# Mutating a minibinder against a GAD-related domain

The target was a GAD-related domain-containing protein from Bacillales, and the binder was a helical miniprotein of 94 residues.

Target sequence: MEHIVMSDFISIDRVTEDMCTKYSGSVPDELLNIWREFGMGTFLGGYLKLINPDDFHDILEEGYFRSEVSIPIFATSMGDIITWEDNRYVRKLNYRMGTFEGIAAGFEFFLDDLASDYFKEKYFDLAQYQEAVEQWGEPATTNVLATFHY

Starting binder: SKEEIIDVIKHMIEVIKEIRKISNEPEEINKIVENAERIVSTDSPEEIEESAERILETVERLRSKLPPQLFKELDFYAYSIYRYAMKLIKELRS

Predicted complex (target, then binder):
């Protein structure tokens, strides 16, 4: 099931066993399996980026008051950070709007929800992303677009 | 497992109790708490399903009565409890 939503995955980096060991017990086993199978990269037409949490720790710490219990696991092409919080919740941090909303309680439910048009319409800025894609093409990297500076 | 599901639900109940404390609708939110507590205290799939449905009904009544940000938080936890209630029913019936 999780592999269907990642059918368009574009790998940019590999994940080392050192990284998997560092986060074992702190992230869901399902995420570790995804790291091992796919590495880091983009999927969902480039909208979601599977990121190395080490690269986003400082951004999270500066902008989110619960950063001490949060691990950044995805970024969106619109400048949001998606976190694994308190070993229970998937949360979306929207720095443009200043919102920090829960989007799934449990990583398994999050993966299931990625196949749902209702979920994506509710929590993702796909219309805005599609407009940007039409103008500049799909992003090819794990770097978040300059939209972080809204 | 059943125990893991119940633990997650119990954690979310405690968060909803905190939402209740700062809410302008504590009596309605308390109905959500009571139904969620029933979900974790019974072995009857039928009682779990009924209680979970009542949670969603109560949340929908609150959409226009709570500040939007507070409603979003309540809605997230209440819907999450509903999903875990459905998992709990599956565990009890298997």
């Amino acid at each position: 099931m999780e592999h269907i939503v990642m059918s368009d995955f574009i790998s940019i980096d590999r994940v080392t066993e050192d990284m998997c060991t560092k986060y074992s017990g702190s992230v869901p086993d399902e995420l570790l399996n995804i790291w091992r199978e796919f590495g880091m990269g983009t999927f969902l037409g480039g909208y979601l980026k599977l990121i190395n949490p080490d690269d986003f720790h400082d951004i999270l710490e500066e902008g989110y008051f619960r950063s001490e219990v949060s691990i950044p696991i995805f970024a969106t092409s619109m400048g949001d950070i998606i976190t694994w919080e308190d070993n229970r919740y998937v949360r979306k941090l929207n720095y443009r709007m200043g919102t920090f909303e829960g989007i799934a309680a449990g990583f398994e439910f999050f993966l299931d929800d990625l196949a749902s048009d209702y979920f994506k319409e509710k929590y993702f800025d796909l219309a805005q992303y599609q407009e940007a894609v039409e103008q500049w093409g799909e992003p090819a990297t794990t770097n978040v677009l300059a939209t972080f500076h809204y | 497992s059943k125990e893991e599901i119940i633990d997650v639900i119990k954690h979310m109940i405690e968060v909803i109790k905190e939402i209740r404390k700062i809410s302008n609708e504590p009596e309605e939110i308390n109905k959500i708490v009571e139904n969620a507590e029933r979900i974790v205290s019974t072995d009857s799939p039928e009682e779990i399903e009924e209680s979970a449905e009542r949670i969603l009904e109560t949340v929908e009544r609150l959409r226009s009565k709570l500040p939007p940000q507070l409603f979003k938080e309540l809605d997230f936890y209440a819907y999450s409890i509903y999903r875990y209630a459905m998992k709990l029913i599956k565990e009890l019936r298997s």

The target's site spanned strand residues Arg88, Tyr89, Arg91 and Glu101 through Ala105, loop residues Asp86 and Gly106, and helical residues Glu108, Phe109, Asp113, Lys122 and Tyr123. The binder faced it with helices 1 and 4.

All structures, and all judgments of whether binding rose or fell, were computed rather than measured. Each variant was made from the current lead, initially the starting binder, and compared with it.

## Phe76→Tyr and Arg83→Trp

On binder helix 4, Phe76 lay against target Tyr89 and Gly102 through Ala105, while Arg83 rested on target Phe109 and formed a salt bridge with Asp113. With both mutations, predicted binding fell sharply. No reliable complex emerged. A hydroxyl added to a snug patch could have been responsible, as could the lost charge pair.

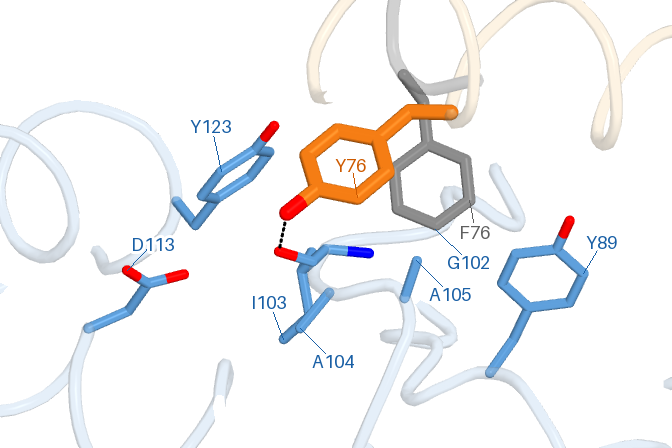
Phe76→Tyr near target Tyr89 and Gly102 through Ala105, with the old side chain gray, the new one orange and target residues blue. The close-ups each come from a single predicted structure, whose polar contacts are dashed; the discussion ignores those that don't recur across predictions.

## Arg83→Lys and Tyr84→Gln

Beside Arg83, binder Tyr84 covered target Ala105 and Phe109 and hydrogen-bonded to the Ala105 backbone. This variant was predicted to lose much of its affinity. Its placement was uncertain. Lysine kept the charge, but losing both the flat guanidinium group and the aromatic ring may have left target Phe109 poorly covered.

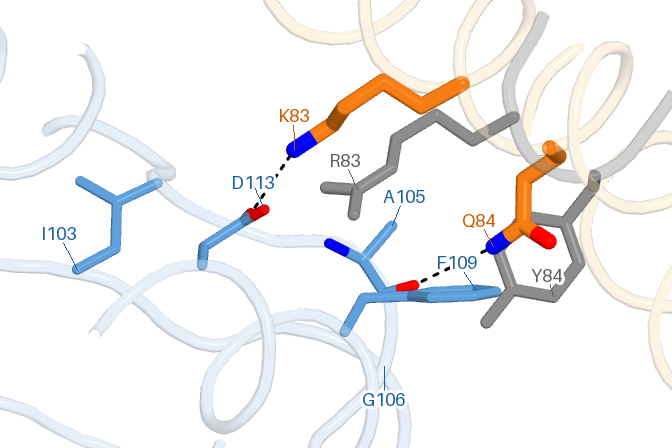
Arg83→Lys and Tyr84→Gln near target Ala105, Phe109 and Asp113.

## Glu73→Phe and Arg83→Glu

Binder Glu73, also on helix 4, had no consistent partner, whereas Arg83 paired with target Asp113. The model indicated severely impaired binding. It found no dependable arrangement. Repulsion between the new glutamate and target Asp113 was a plausible cause, although Phe73 may have contributed.

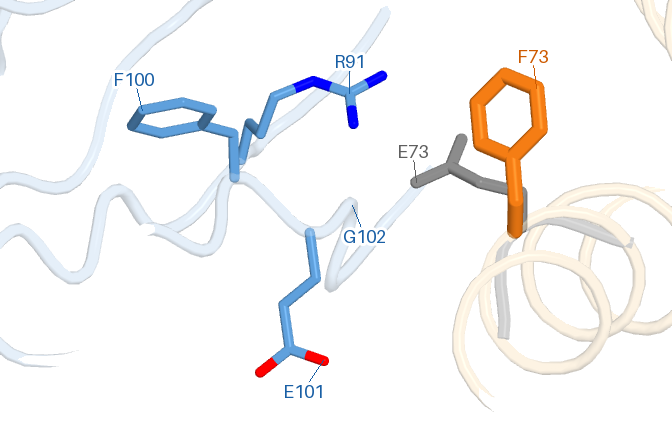
Glu73→Phe near target Arg91 and Glu101, with the variant laid onto the earlier design's pose.

## Asp75→Glu and Phe76→Tyr

Binder Asp75 formed a salt bridge with target Lys122, next to where Phe76 met the strands. After these mutations, the binder showed a large predicted loss in affinity. The complex could not be modelled confidently. With Arg83 intact and the charge at 75 preserved, suspicion fell on the tyrosine.

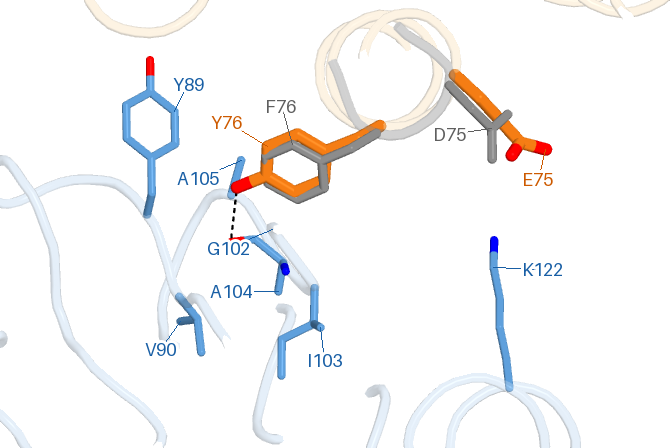
Asp75→Glu and Phe76→Tyr near target Tyr89, Gly102 through Ala105, and Lys122.

## Phe76→Tyr and Arg83→Met

These mutations replaced the binder's ring on the target strands and its link to target Phe109 and Asp113. Together they strongly disfavored modelled binding. The docking was again unresolved. Methionine offers hydrophobic surface but cannot form a salt bridge, though its effect was inseparable from that of Tyr76.

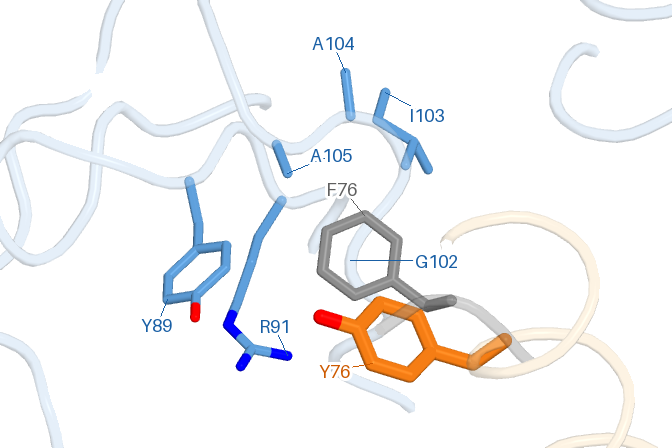
Phe76→Tyr near target Tyr89, Arg91 and Gly102 through Ala105.

## Phe76→Ile and Tyr84→Trp

The binder's Phe76 and Tyr84 both touched target Ala105, with Tyr84 also reaching Phe109. Predicted binding went down steeply. No trustworthy structure resulted, suggesting that hydrophobicity was not enough: branched isoleucine may have covered the strands poorly, or tryptophan may have been too bulky.

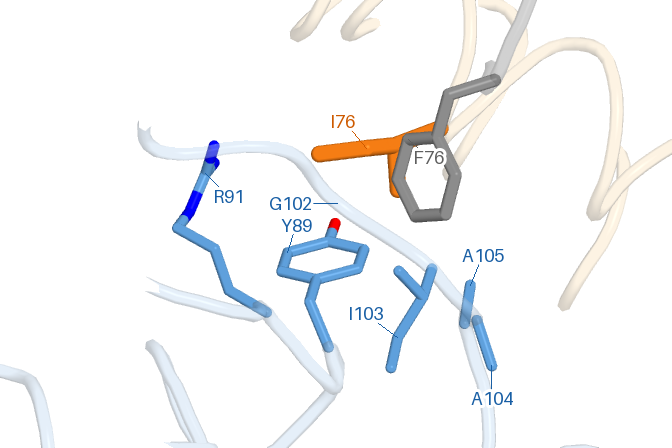
Phe76→Ile near target Tyr89 and Gly102 through Ala105.

## Asn24→Ser and Asp75→Glu

Asn24 sat in a binder loop without lasting target contact, and Asp75 paired with target Lys122. The variant was predicted to gain affinity and became the current lead. Ser24 also stayed clear of the target, and Glu75 only grazed Lys122, so these contacts did not explain the gain. Glu75 was evidently tolerable, which further implicated Tyr76 in their earlier pairing.

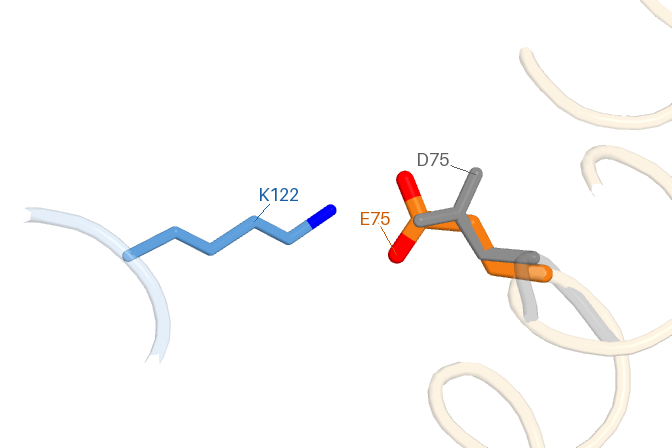
Asp75→Glu beside target Lys122.

## Val8→Gln and Tyr84→Phe

Val8, on binder helix 1, made no steady contact, while Tyr84 bonded to the backbone of target Ala105. The model indicated improved binding, and both mutations were carried forward.

Gln8 lay against target Arg88 and hydrogen-bonded to it. Phe84 still covered target Ala105 and Phe109, without the hydrogen bond. The previous lead's hydrogen bond from binder His11 to target Arg88 also disappeared, as did its salt bridge from binder Glu73 to target Arg91. Glutamine's longer, polar side chain may have outweighed these losses, but it was not tested alone.

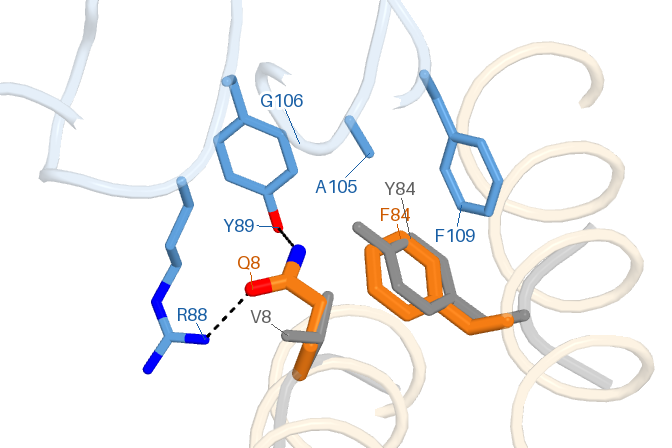
Val8→Gln and Tyr84→Phe near target Arg88, Ala105 and Phe109.

## Leu70→Pro and Phe84→Tyr

Leu70, early in binder helix 4, had no regular target partner, and Phe84 rested on target Ala105 and Phe109. After these mutations, the binder showed a predicted gain in affinity and became the current lead.

Tyr84 recovered its bond to the target's Ala105 backbone, and binder Gln8 gained one to the Arg88 backbone. Pro70 remained out of contact. The restored hydroxyl may have helped, or proline, which often suits a helix's first turn, may have steadied helix 4.

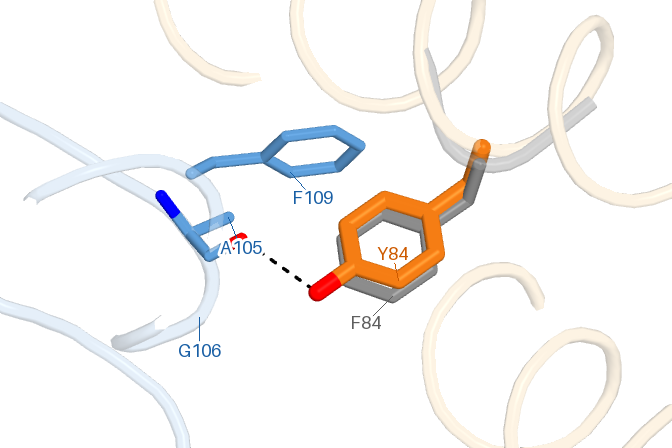
Phe84→Tyr near target Ala105, Gly106 and Phe109.

## His11→Asn and Lys87→Ala

On binder helix 1, His11 touched target Arg88 and Tyr89 and hydrogen-bonded to the latter. On helix 4, Lys87 paired with target Glu108 and leaned on Phe109. The mutations disfavored predicted binding. Asn11 kept the hydrogen bond and the Arg88 contact but no longer packed against Tyr89, while Ala87 lost the salt bridge and scarcely reached Phe109. Both smaller side chains probably left useful surface uncovered.

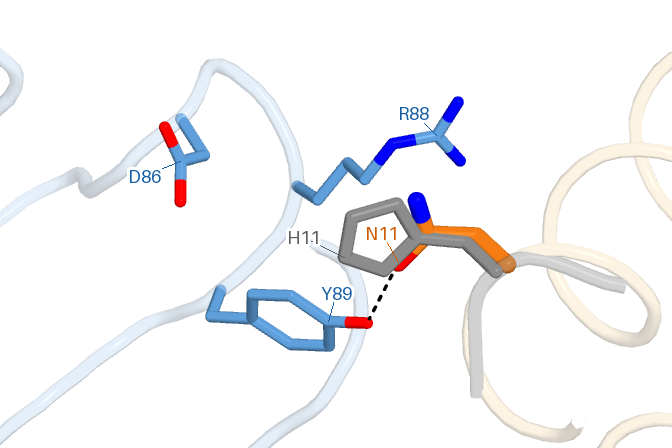
His11→Asn near target Asp86, Arg88 and Tyr89.

## Asp7→Glu and Gln8→Glu

Both binder residues held target Arg88, Asp7 through a salt bridge and Gln8 through packing and hydrogen bonds that included the backbone. Modelled binding went down.

Glu8 took over the salt bridge, Glu7 only brushed Arg88, and binder Lys72 lost its pairing with target Glu101. Glutamine's amide can donate a hydrogen bond to a backbone carbonyl, which a carboxylate cannot, so charge may have been a poor exchange.

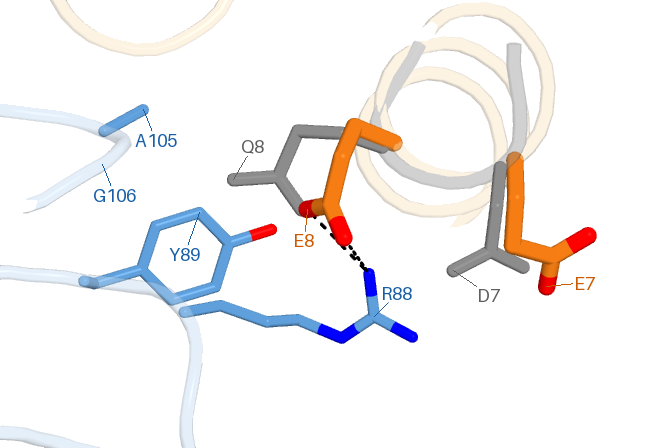
Asp7→Glu and Gln8→Glu near target Arg88 and Tyr89.

## Gln8→Glu and Ser80→Met

Binder Gln8 engaged target Arg88, while Ser80, on helix 4, just skimmed target Ala105. The variant was predicted to lose affinity. Glu8 again offered only a salt bridge. Met80 settled against target Ala105 and Phe109, but binder Phe76 lost contact with target Tyr89 and Ala105, suggesting that the added bulk disturbed its seat.

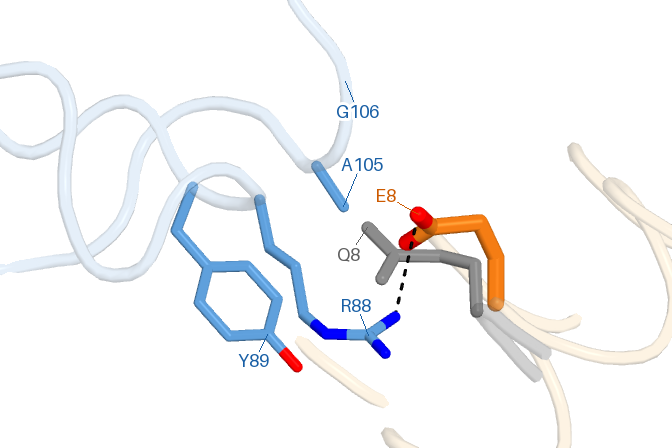
Gln8→Glu near target Arg88 and Tyr89.

## Phe76→Pro and Arg83→Lys

Binder Phe76 still covered the target strands, and Arg83 still met target Phe109 and Asp113. The model indicated greatly impaired binding. It gave no credible placement. Proline removed the ring and probably distorted helix 4, so the cost of lysine could not be read separately.

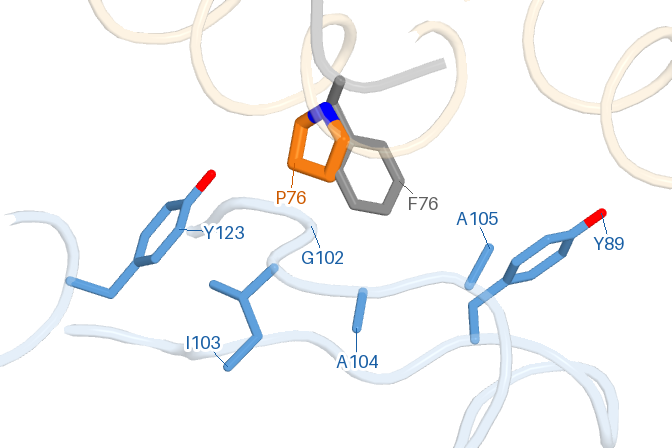
Phe76→Pro near target Tyr89 and Gly102 through Ala105.

## Gln8→Pro and Val15→Ala

On binder helix 1, Gln8 held target Arg88 and Val15 lightly touched target Tyr89. After these mutations, the binder showed a predicted loss in affinity.

Neither new residue kept a steady contact. Binder His11 left target Tyr89 and hydrogen-bonded to Arg88, binder Met12 gained contact with target Ala105, and binder Tyr77 lost its bond to target Arg91. The rearrangement suggested that helix 1 had shifted, perhaps strained by proline.

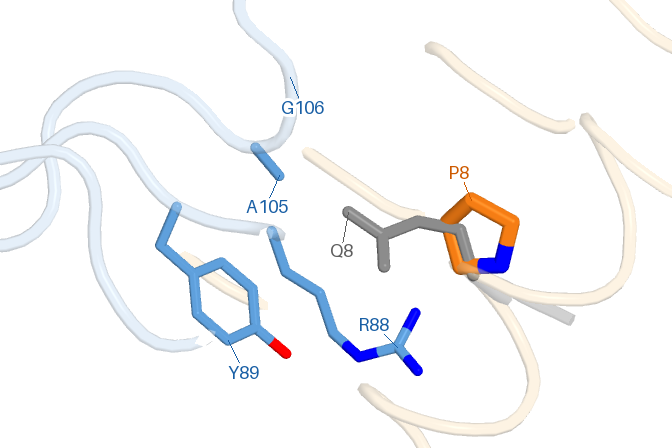
Gln8→Pro near target Arg88 and Tyr89.

## Gln8→Glu and Ser80→Tyr

Binder Gln8 was bonded to target Arg88, and the small Ser80 hardly reached target Ala105. The mutations disfavored modelled binding.

Tyr80 hydrogen-bonded to the target's Ile103 backbone and lay against Ala104, Ala105 and Phe109. However, Glu8 kept only a salt bridge to Arg88, and binder Tyr77 lost its bond to target Arg91. Since both substitutions at 80 came with Glu8, the glutamate could have accounted for both losses.

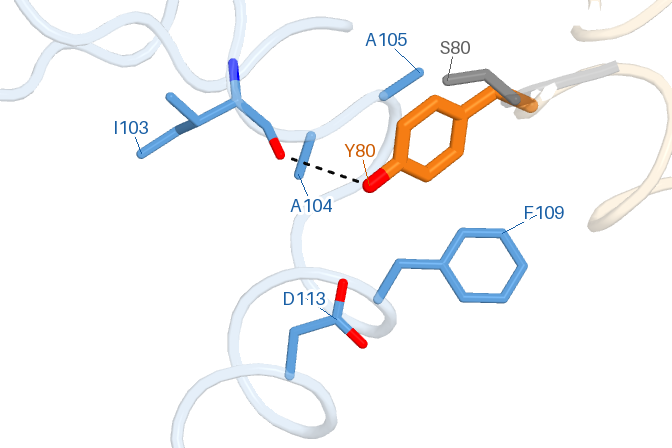
Ser80→Tyr near target Ile103, Ala104, Ala105 and Phe109.

## Lys72→Phe and Phe76→Tyr

On binder helix 4, Lys72 paired with target Glu101, and Phe76 spanned target Tyr89 and Gly102 through Ala105. Predicted binding dropped sharply.

Phe72 found no stable partner. Tyr76 stayed on target Gly102 through Ala104 and hydrogen-bonded to the Ala104 and Ala105 backbone, but no longer packed on Tyr89 or Ala105. Binder Tyr77 also lost its bond to target Arg91. Satisfying the hydroxyl may have pulled the ring out of place, compounding the lost salt bridge.

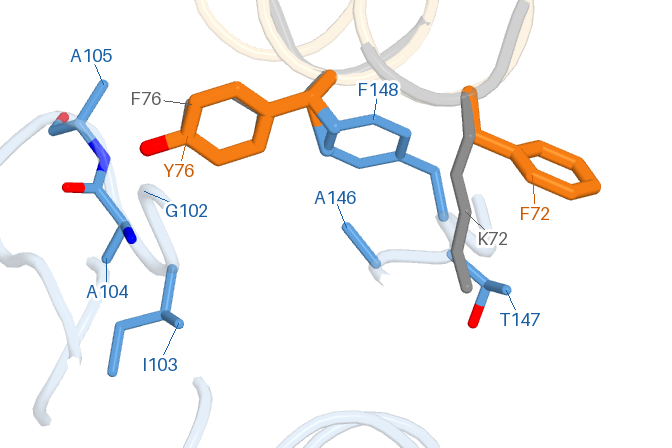
Lys72→Phe and Phe76→Tyr near target Gly102 through Ala105, with the old binder laid onto the new pose.

## Gln8→Val and Lys10→Glu

Binder Gln8 engaged target Arg88, whereas Lys10, on the same helix, had no consistent target contact. The variant was predicted to lose a great deal of affinity. Neither replacement held a target contact. Losing the bonds to Arg88 probably mattered, but earlier leads also carried valine, so the charge reversal at 10 may have added to the drop.

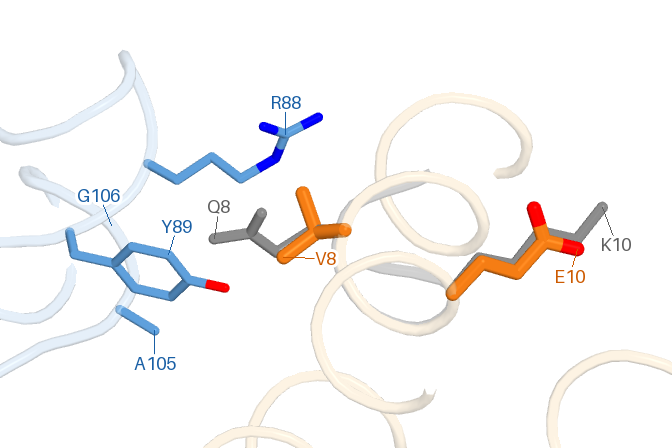
Gln8→Val and Lys10→Glu, with target Arg88, Tyr89, Ala105 and Gly106.

## The resulting design

The best design carried Val8→Gln, Asn24→Ser, Leu70→Pro and Asp75→Glu, with Tyr84 restored. Its predicted binding was far better than the starting binder's. The interface was modelled with confidence, and binder Glu75 now formed a salt bridge with target Lys122.

Final binder: SKEEIIDQIKHMIEVIKEIRKISSEPEEINKIVENAERIVSTDSPEEIEESAERILETVERLRSKLPPQPFKELEFYAYSIYRYAMKLIKELRS

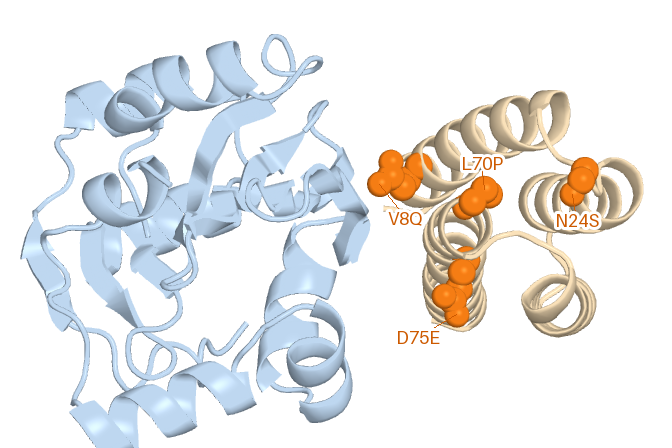
The final complex, with the target pale blue, the binder pale orange and the side chains that differ from the start as orange spheres.

## What this target wants

The predictions favored phenylalanine at binder position 76, lying across target Tyr89 and Gly102 through Ala105. Every variant with tyrosine, isoleucine or proline there fared far worse. They also favored Arg83 against target Phe109 and Asp113, and a modest aromatic at 84 over target Ala105 and Phe109. Tyrosine supplied a backbone hydrogen bond there, though phenylalanine was tolerated.

On helix 1, the preferred arrangement placed Asp7 and a neutral, hydrogen-bonding Gln8 at target Arg88, with His11 and Met12 against target Tyr89. Binder Tyr77 touched the same tyrosine and bonded to target Arg91. Complementary charges completed the interface: binder Lys72, Glu75 and Lys87 met target Glu101, Lys122 and Glu108, respectively.

The predictions argued against replacing Phe76 or Arg83, putting glutamate, valine or proline at 8, and shrinking His11 and Lys87 together. Bulk at 80 added contacts without offsetting Glu8. Because every variant combined mutations, these preferences remained inferences, firmest where the same position gave the same outcome with different partners.